# Mutating an antibody Fv against Rufibacter chorismate mutase

The target is chorismate mutase from Rufibacter: MKPRFFLPILFLLFSKSLCFSQSPQTPDTRSETIAREMLNKLELSEMHYIKIKAILDARITKSNEVIKQYSDDPLLLKEVIAQLQNECDKAIIAVLPKKAASKYYKHNFDLSSLNFISSK

The starting Fv, numbered sequentially along each chain: VH: QVQLQQSGPEDVKPGASVKISCKASGYSITDSNYGWNWVKQSPGKGLEWLAHIDSDGFTYYNPSLKSRATLTVDKSSSTVYLELRSLTSEDSSVYYCARDYFDYDPYYFDYWGQGTTVTVSS VL: DIVMTQTPSSLPVSLGDQASISCRSSQSLLLSNGNTYLEWYLQKPGQSPKLLIYKVSNRFSGVPDRFSGSGSGTDFTLKISRVEAEDLGIYYCFQTSQSPFTFGAGTKLELK

Modelled complex:
């Protein structure tokens, strides 16, 4: 039975994953695209974009790990991905101004592309 | 009284690394309204923004650094660090740390350290 | 990257003169939130840069009212109504509307 307990995503996101030796890959542009959409729709500044992009990059890294770890258990994978999504939304809301935070869920931002490993 | 006290001058060889410190005092380093930036000034030249780190340790780097830099924050000593690797003579400059103020609407660099001179001699 | 072009590179003045420094960005600095993140810094000889103006026209605390900023879009101006000796040094414009953040090359305000 695989453990369901992960360290809190907020702690892991903010504890800075220092994976500086990652191999070069085809650039994953999903975090930039989503963060730019959020900047425009929530009317944010470039510093908000920078913080949101960092949160999304950490989410992508964690999603890739989870997909590999739970590839043989589709039901558990679905549950863990849903938890990652919830923690990601909360982390983004925490860096927003109060007005933008209160409108976050109304925009229905589609982060489902992050549920997959980026393919060529 | 807000102060950013930087480490002293560095004389290094090409290919080496350097780690510059910036100690903050006069405010709470955990205050989420503040972050830090590093700015490079070459002799007789302008300013170049290098990187940002916030109180939670999230970083953003100018692509011009080509992954040669690492920013870290040590909350217990109220100190921010810039590590630069694989140095060349083009890295010879004065390096400033600057505190940013980010209250969701205004964003600016309100206090600057005294600068740290790095000399890379071949 | 947004290129910030300052003119002139050197501005000789007499004390008491009015001075005007121009900064032009390669792209509009106006964001969808209605803000323009354009700043001015002064670096006196042997010192670190100091903030003068943020968001185009707002004077930072303690900055004398002889300094004023104006402009929009891609064209910005810093004016000094009566230059004093303490105003001499290098002026930089700086944008934080788009990463990477970029400085202008500087304008040296110096005595004739």

Every structure here, and every gain, loss or tie, is computed rather than measured.

## 1. Light-chain leucine 31 to phenylalanine

This variant is predicted to bind worse than the starting design. The leucine, in CDR-L1, rests against target Ser45, and the larger ring also reaches target Leu39 and Glu46. However, light-chain Ser99 loses a hydrogen bond to that glutamate, which may outweigh the extra packing.

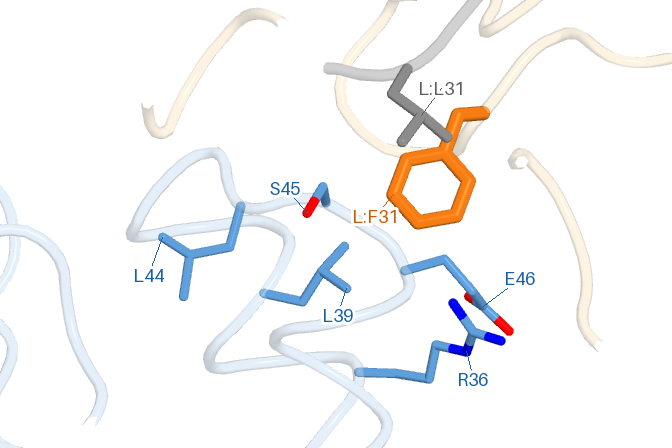
Light-chain leucine 31 (gray, old) to phenylalanine (orange, new), with target residues including Leu39, Ser45 and Glu46 in blue. The close-ups each come from a single predicted structure, whose polar contacts are dashed; some don't hold up in repeat predictions, and the text doesn't count them.

## 2. Heavy-chain aspartate 56 to serine

The mutation is expected to enhance affinity and becomes the baseline. The CDR-H2 aspartate has no steady contact, and serine only grazes target Val95, so the benefit looks indirect. The pose shifts and CDR-H1 engages: heavy-chain Asp31 forms a salt bridge with target Lys98, heavy-chain Ser32 hydrogen-bonds to the target's Leu96 backbone, and heavy-chain Asn33 meets target Pro97.

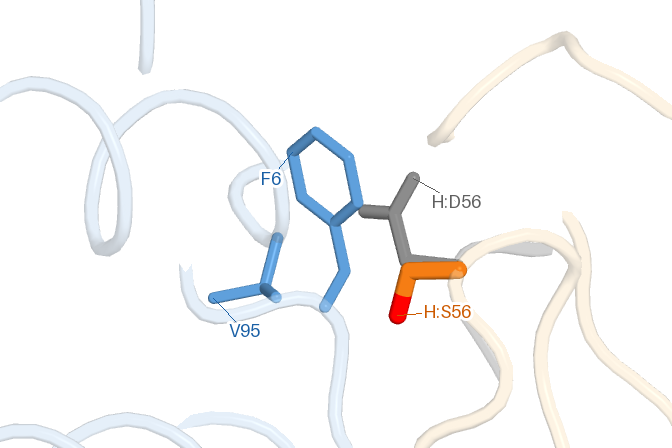
Heavy-chain aspartate 56 to serine near target Phe6 and Val95, with the old binder overlaid on the new pose.

## 3. Heavy-chain tyrosine 107 to leucine

Leucine here ranks worse than the baseline. The CDR-H3 tyrosine lies against target Ser45 and Met47, whereas leucine only brushes the methionine, and the new CDR-H1 contacts disappear. A broad ring probably covers this surface better than a shorter, branched side chain.

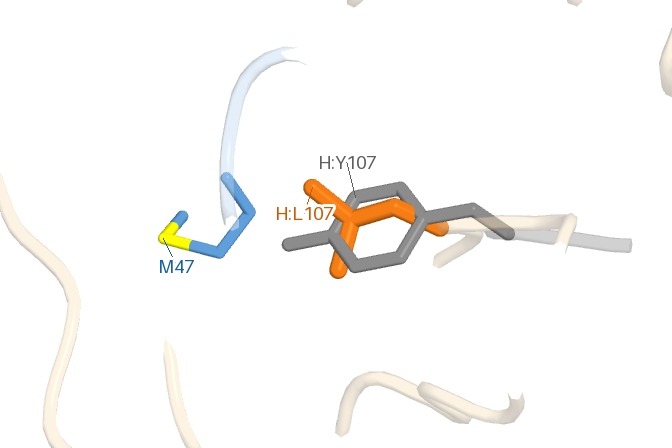
Heavy-chain tyrosine 107 to leucine beside target Met47, with the old binder overlaid on the new pose.

## 4. Heavy-chain tyrosine 107 to arginine

Arginine is predicted to destabilize the complex. It makes no lasting contact with the target, the pose moves, and the same CDR-H1 contacts go despite new hydrogen bonds from CDR-H3. Neither a long charged chain nor an aliphatic one seems to replace the ring.

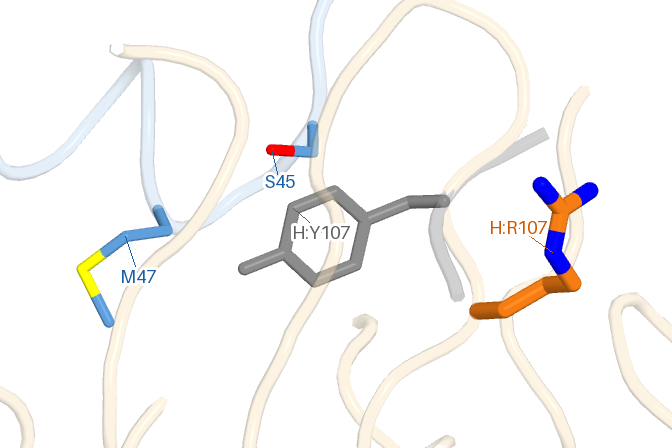
Heavy-chain tyrosine 107 to arginine, with target Ser45 and Met47.

## 5. Heavy-chain asparagine 33 to glutamine, light-chain serine 99 to aspartate

This pair ranks far worse. In the baseline, the asparagine sits against target Pro97 and Lys98 and hydrogen-bonds to the lysine's backbone, while the serine skims target Glu46 and Ile50. A longer amide might spoil that bond, and aspartate might repel the glutamate. The variant cannot be placed reliably, so neither idea can be checked.

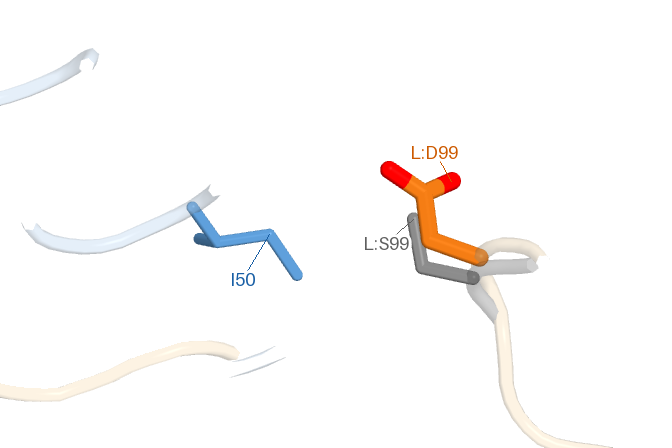
Light-chain serine 99 to aspartate near target Ile50, with the variant overlaid on the earlier pose.

## 6. Heavy-chain aspartate 105 to arginine, light-chain serine 32 to tryptophan

Together these are predicted to bind far worse. The aspartate has no steady partner, but the serine hydrogen-bonds to target Asn40, where tryptophan may be too bulky. The variant's pose is too uncertain to show which mutation is responsible.

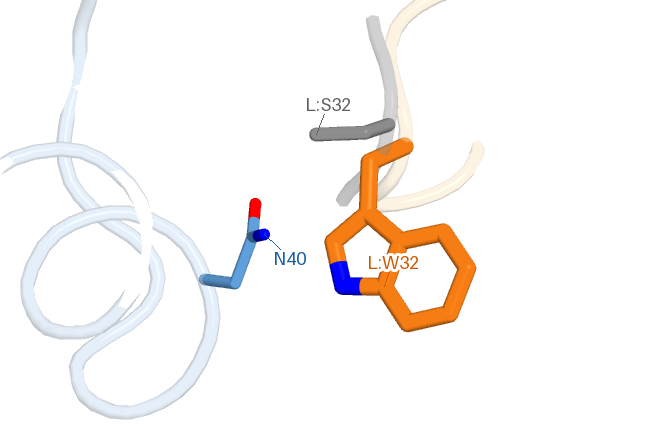
Light-chain serine 32 to tryptophan, with target Asn40.

## 7. Heavy-chain serine 32 to aspartate, heavy-chain asparagine 33 to aspartate

The variant ranks about the same, so the baseline stays. The original residues' hydrogen bonds to the target's Leu96 and Lys98 backbone vanish, as does the salt bridge from heavy-chain Asp31. Of the new aspartates, only the one at 32 even brushes the target, at Ala94. Fresh aromatic packing against target Ser45, Lys51 and Pro97 may compensate.

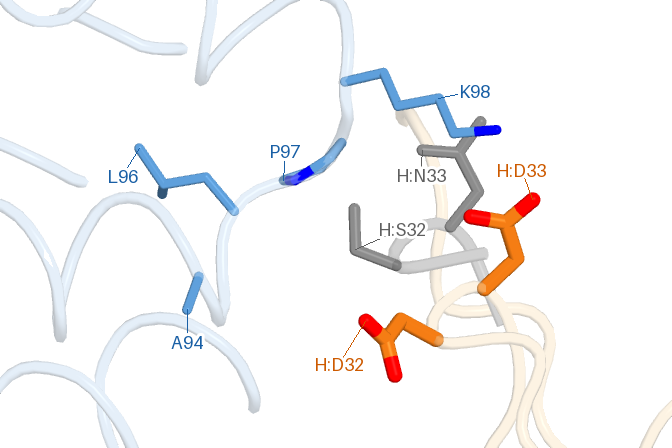
Heavy-chain serine 32 and asparagine 33 to aspartates, with target Ala94, Leu96, Pro97 and Lys98.

## 8. Heavy-chain aspartate 54 to tryptophan

Tryptophan is expected to reduce affinity. It trades a CDR-H2 salt bridge with target Lys51 for packing against that lysine and target Ala54 and Ile55. The pose shifts and CDR-H1 loses contacts, suggesting that added hydrophobic surface is a poor substitute for this charge pair.

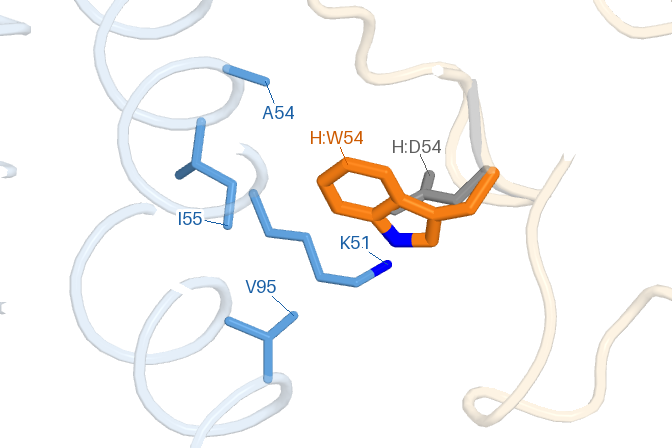
Heavy-chain aspartate 54 to tryptophan among target Lys51, Ala54, Ile55 and Val95, with the old binder overlaid on the new pose.

## 9. Heavy-chain phenylalanine 102 to glycine

This mutation is predicted to stabilize the complex and is carried forward. The ring contacts target Leu44, Ser45, His48 and Pro97, while glycine offers just a backbone hydrogen bond to the histidine. In the shifted pose, heavy-chain Asp103 bonds to the target's Lys98 backbone, though CDR-H1 gives up hydrogen bonds. Removing the ring plausibly lets CDR-H3 settle into a better fit.

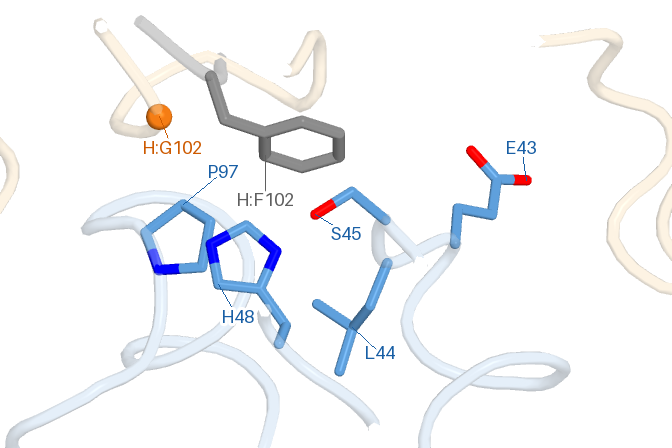
Heavy-chain phenylalanine 102 to glycine, with target Glu43, Leu44, Ser45, His48 and Pro97.

## 10. Light-chain tyrosine 37 to lysine

The lysine variant ranks worse. Tyrosine hydrogen-bonds to the target's Leu44 backbone and leans on target Ser45, but lysine only skims them. Heavy-chain Asp103 also lets go of target Lys98. A rigid ring with a hydroxyl appears to suit this loop better than a flexible amine.

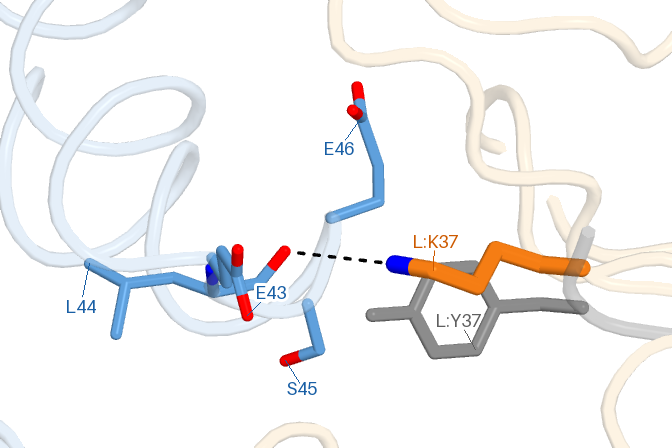
Light-chain tyrosine 37 to lysine, with target Glu43, Leu44, Ser45 and Glu46.

## 11. Heavy-chain tyrosine 60 to isoleucine, heavy-chain aspartate 105 to asparagine

The double mutant is predicted to bind better and becomes the baseline. Tyrosine touches target Ile50, whereas isoleucine also nestles against target Met47 and Lys51. Aspartate hovers near target Glu43, a like charge, while neutral asparagine hydrogen-bonds to it, including backbone to backbone. The pose shifts and CDR-H1 regains its hydrogen bonds. Both mutations make chemical sense, but their contributions cannot be separated.

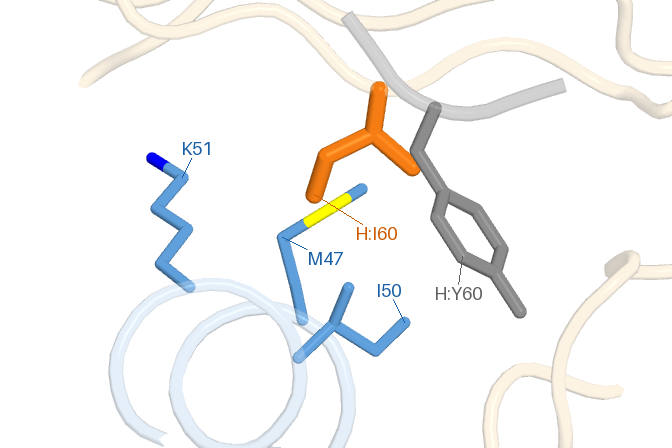
Heavy-chain tyrosine 60 to isoleucine, with target Met47, Ile50 and Lys51.

## 12. Heavy-chain asparagine 105 to lysine, light-chain phenylalanine 101 to tryptophan

Affinity is expected to fall sharply with this pair. Lysine loses the asparagine's hydrogen bonds to target Glu43 and, despite its opposite charge, makes no steady contact. In CDR-L3, tryptophan keeps phenylalanine's contact with target Met47 but not with target Glu46. Either mutation, or both, could be the cause.

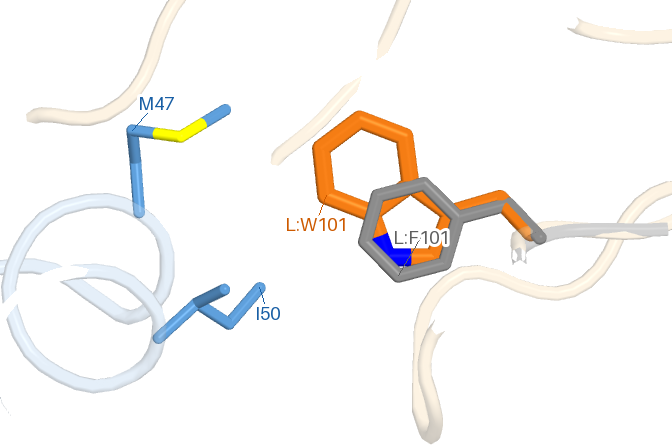
Light-chain phenylalanine 101 to tryptophan near target Met47 and Ile50, with the old binder overlaid on the new pose.

## 13. Heavy-chain aspartate 31 to threonine

Threonine is predicted to bind far worse. The salt bridge to target Lys98 gives way to a hydrogen bond from the threonine's backbone, and heavy-chain Ser32 and Asn33 lose their bonds to the target's backbone. The charge may anchor CDR-H1 in this pose, although variant 7 sheds the same bridge without a net cost.

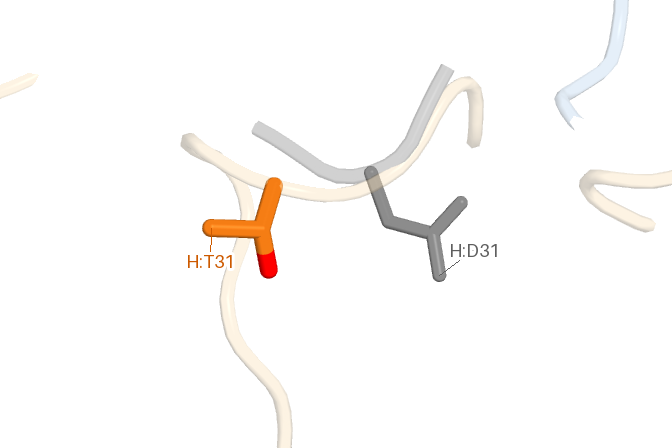
Heavy-chain aspartate 31 to threonine, with the old binder overlaid on the new pose and no target residue close enough to draw.

## 14. Heavy-chain serine 32 to tyrosine

This variant ranks worse. Serine's hydrogen bond to the target's Leu96 backbone is replaced by glancing contacts with target Ile93, Ala94 and Leu96 through Lys98. Aspartate in variant 7 also loses that bond, but alongside another mutation and new packing. Here the ring seems to offer too little in return.

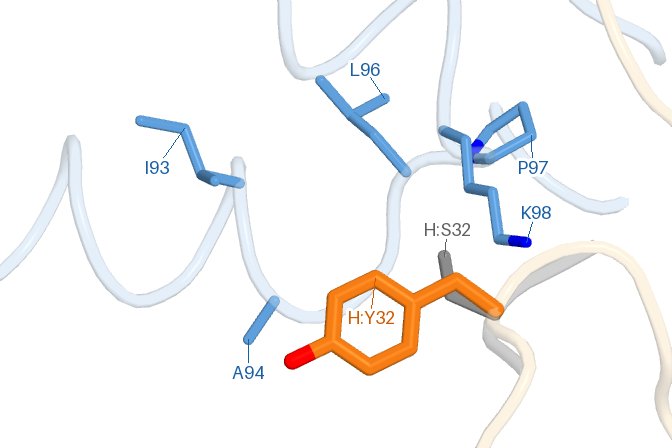
Heavy-chain serine 32 to tyrosine, with target Ile93, Ala94, Leu96, Pro97 and Lys98.

## 15. Heavy-chain serine 56 to glutamate

Predicted binding is essentially unchanged, and serine is kept. Serine grazes target Ala94 and Val95, while glutamate rests against the alanine. Since an acid is tolerated here, the gain in variant 2 probably involves more than removing a charge.

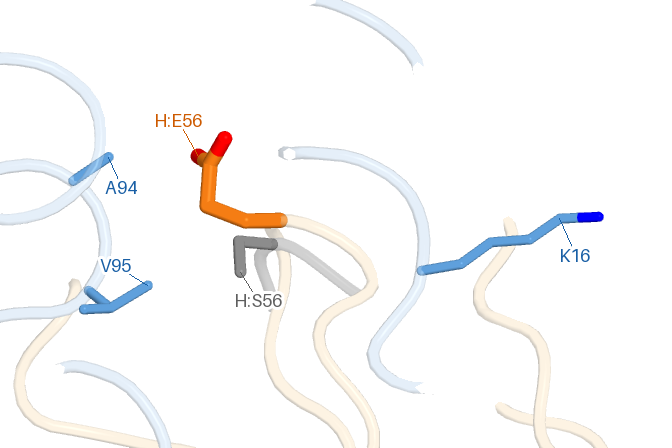
Heavy-chain serine 56 to glutamate, with target Lys16, Ala94 and Val95.

## 16. Light-chain asparagine 33 to tyrosine

The mutation is predicted to destabilize the complex. Asparagine touches target Leu39 and hydrogen-bonds to the target's Leu44 backbone and, through its own backbone, to target Asn40. Tyrosine spreads over more of this stretch and keeps the Leu44 bond but loses the Asn40 bond, which may matter more than the added packing.

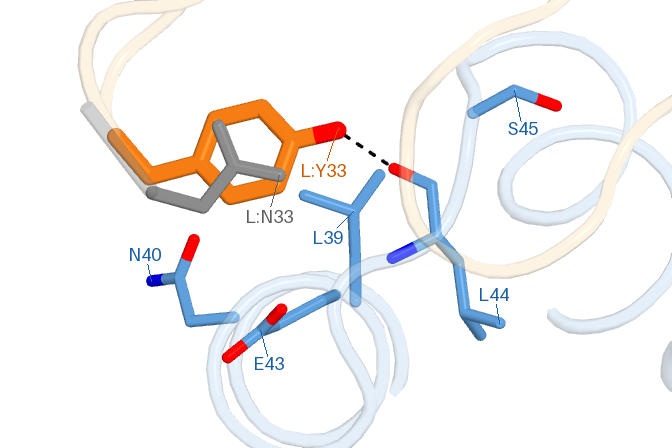
Light-chain asparagine 33 to tyrosine, with target Leu39, Asn40, Glu43, Leu44 and Ser45.

## The resulting design and what the target favors

The best design is variant 11: VH: QVQLQQSGPEDVKPGASVKISCKASGYSITDSNYGWNWVKQSPGKGLEWLAHIDSSGFTIYNPSLKSRATLTVDKSSSTVYLELRSLTSEDSSVYYCARDYGDYNPYYFDYWGQGTTVTVSS VL: DIVMTQTPSSLPVSLGDQASISCRSSQSLLLSNGNTYLEWYLQKPGQSPKLLIYKVSNRFSGVPDRFSGSGSGTDFTLKISRVEAEDLGIYYCFQTSQSPFTFGAGTKLELK

It carries four heavy-chain mutations: aspartate 56 to serine, tyrosine 60 to isoleucine, phenylalanine 102 to glycine and aspartate 105 to asparagine. It ranks far better than the start, and its interface is predicted with confidence.

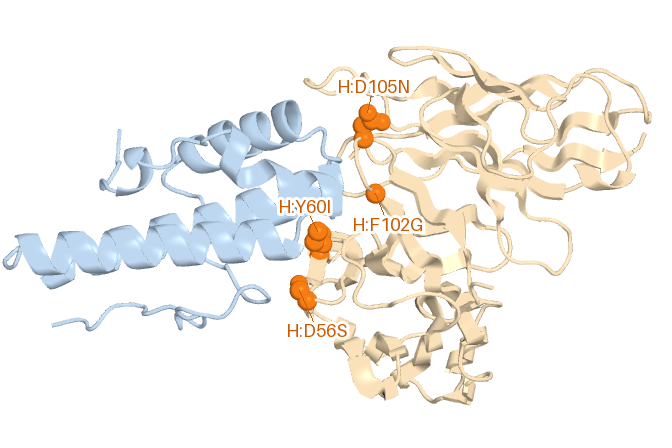
The final complex, with the target pale blue, the binder pale orange and side chains that differ from the start as orange spheres.

The predictions favor a hydrophobic center around the target's Met47 helix, supplied by heavy-chain Tyr107 and Ile60 and light-chain Phe101. Acids at heavy-chain 54 and 31 pair with target Lys51 and Lys98, respectively.

Around that center, compact polar residues are favored. Heavy-chain Ser32 and Asn33 bond to the target's backbone at Leu96 and Lys98, heavy-chain Asn105 bonds to target Glu43, and light-chain Ser32 and Asn33 hold target Asn40. The evidence for heavy-chain 33, 60 and 105 and light-chain 32 and 101 comes only from paired mutations. Target Ser45 suits a tyrosine at light-chain 37, heavy-chain 102 does better as glycine than as phenylalanine, and heavy-chain 56 accepts serine or glutamate.

The predictions argue against removing either salt-bridging acid, replacing the tyrosines at heavy-chain 107 and light-chain 37 with flexible side chains, and adding aromatic bulk at the expense of a hydrogen bond or charge pair.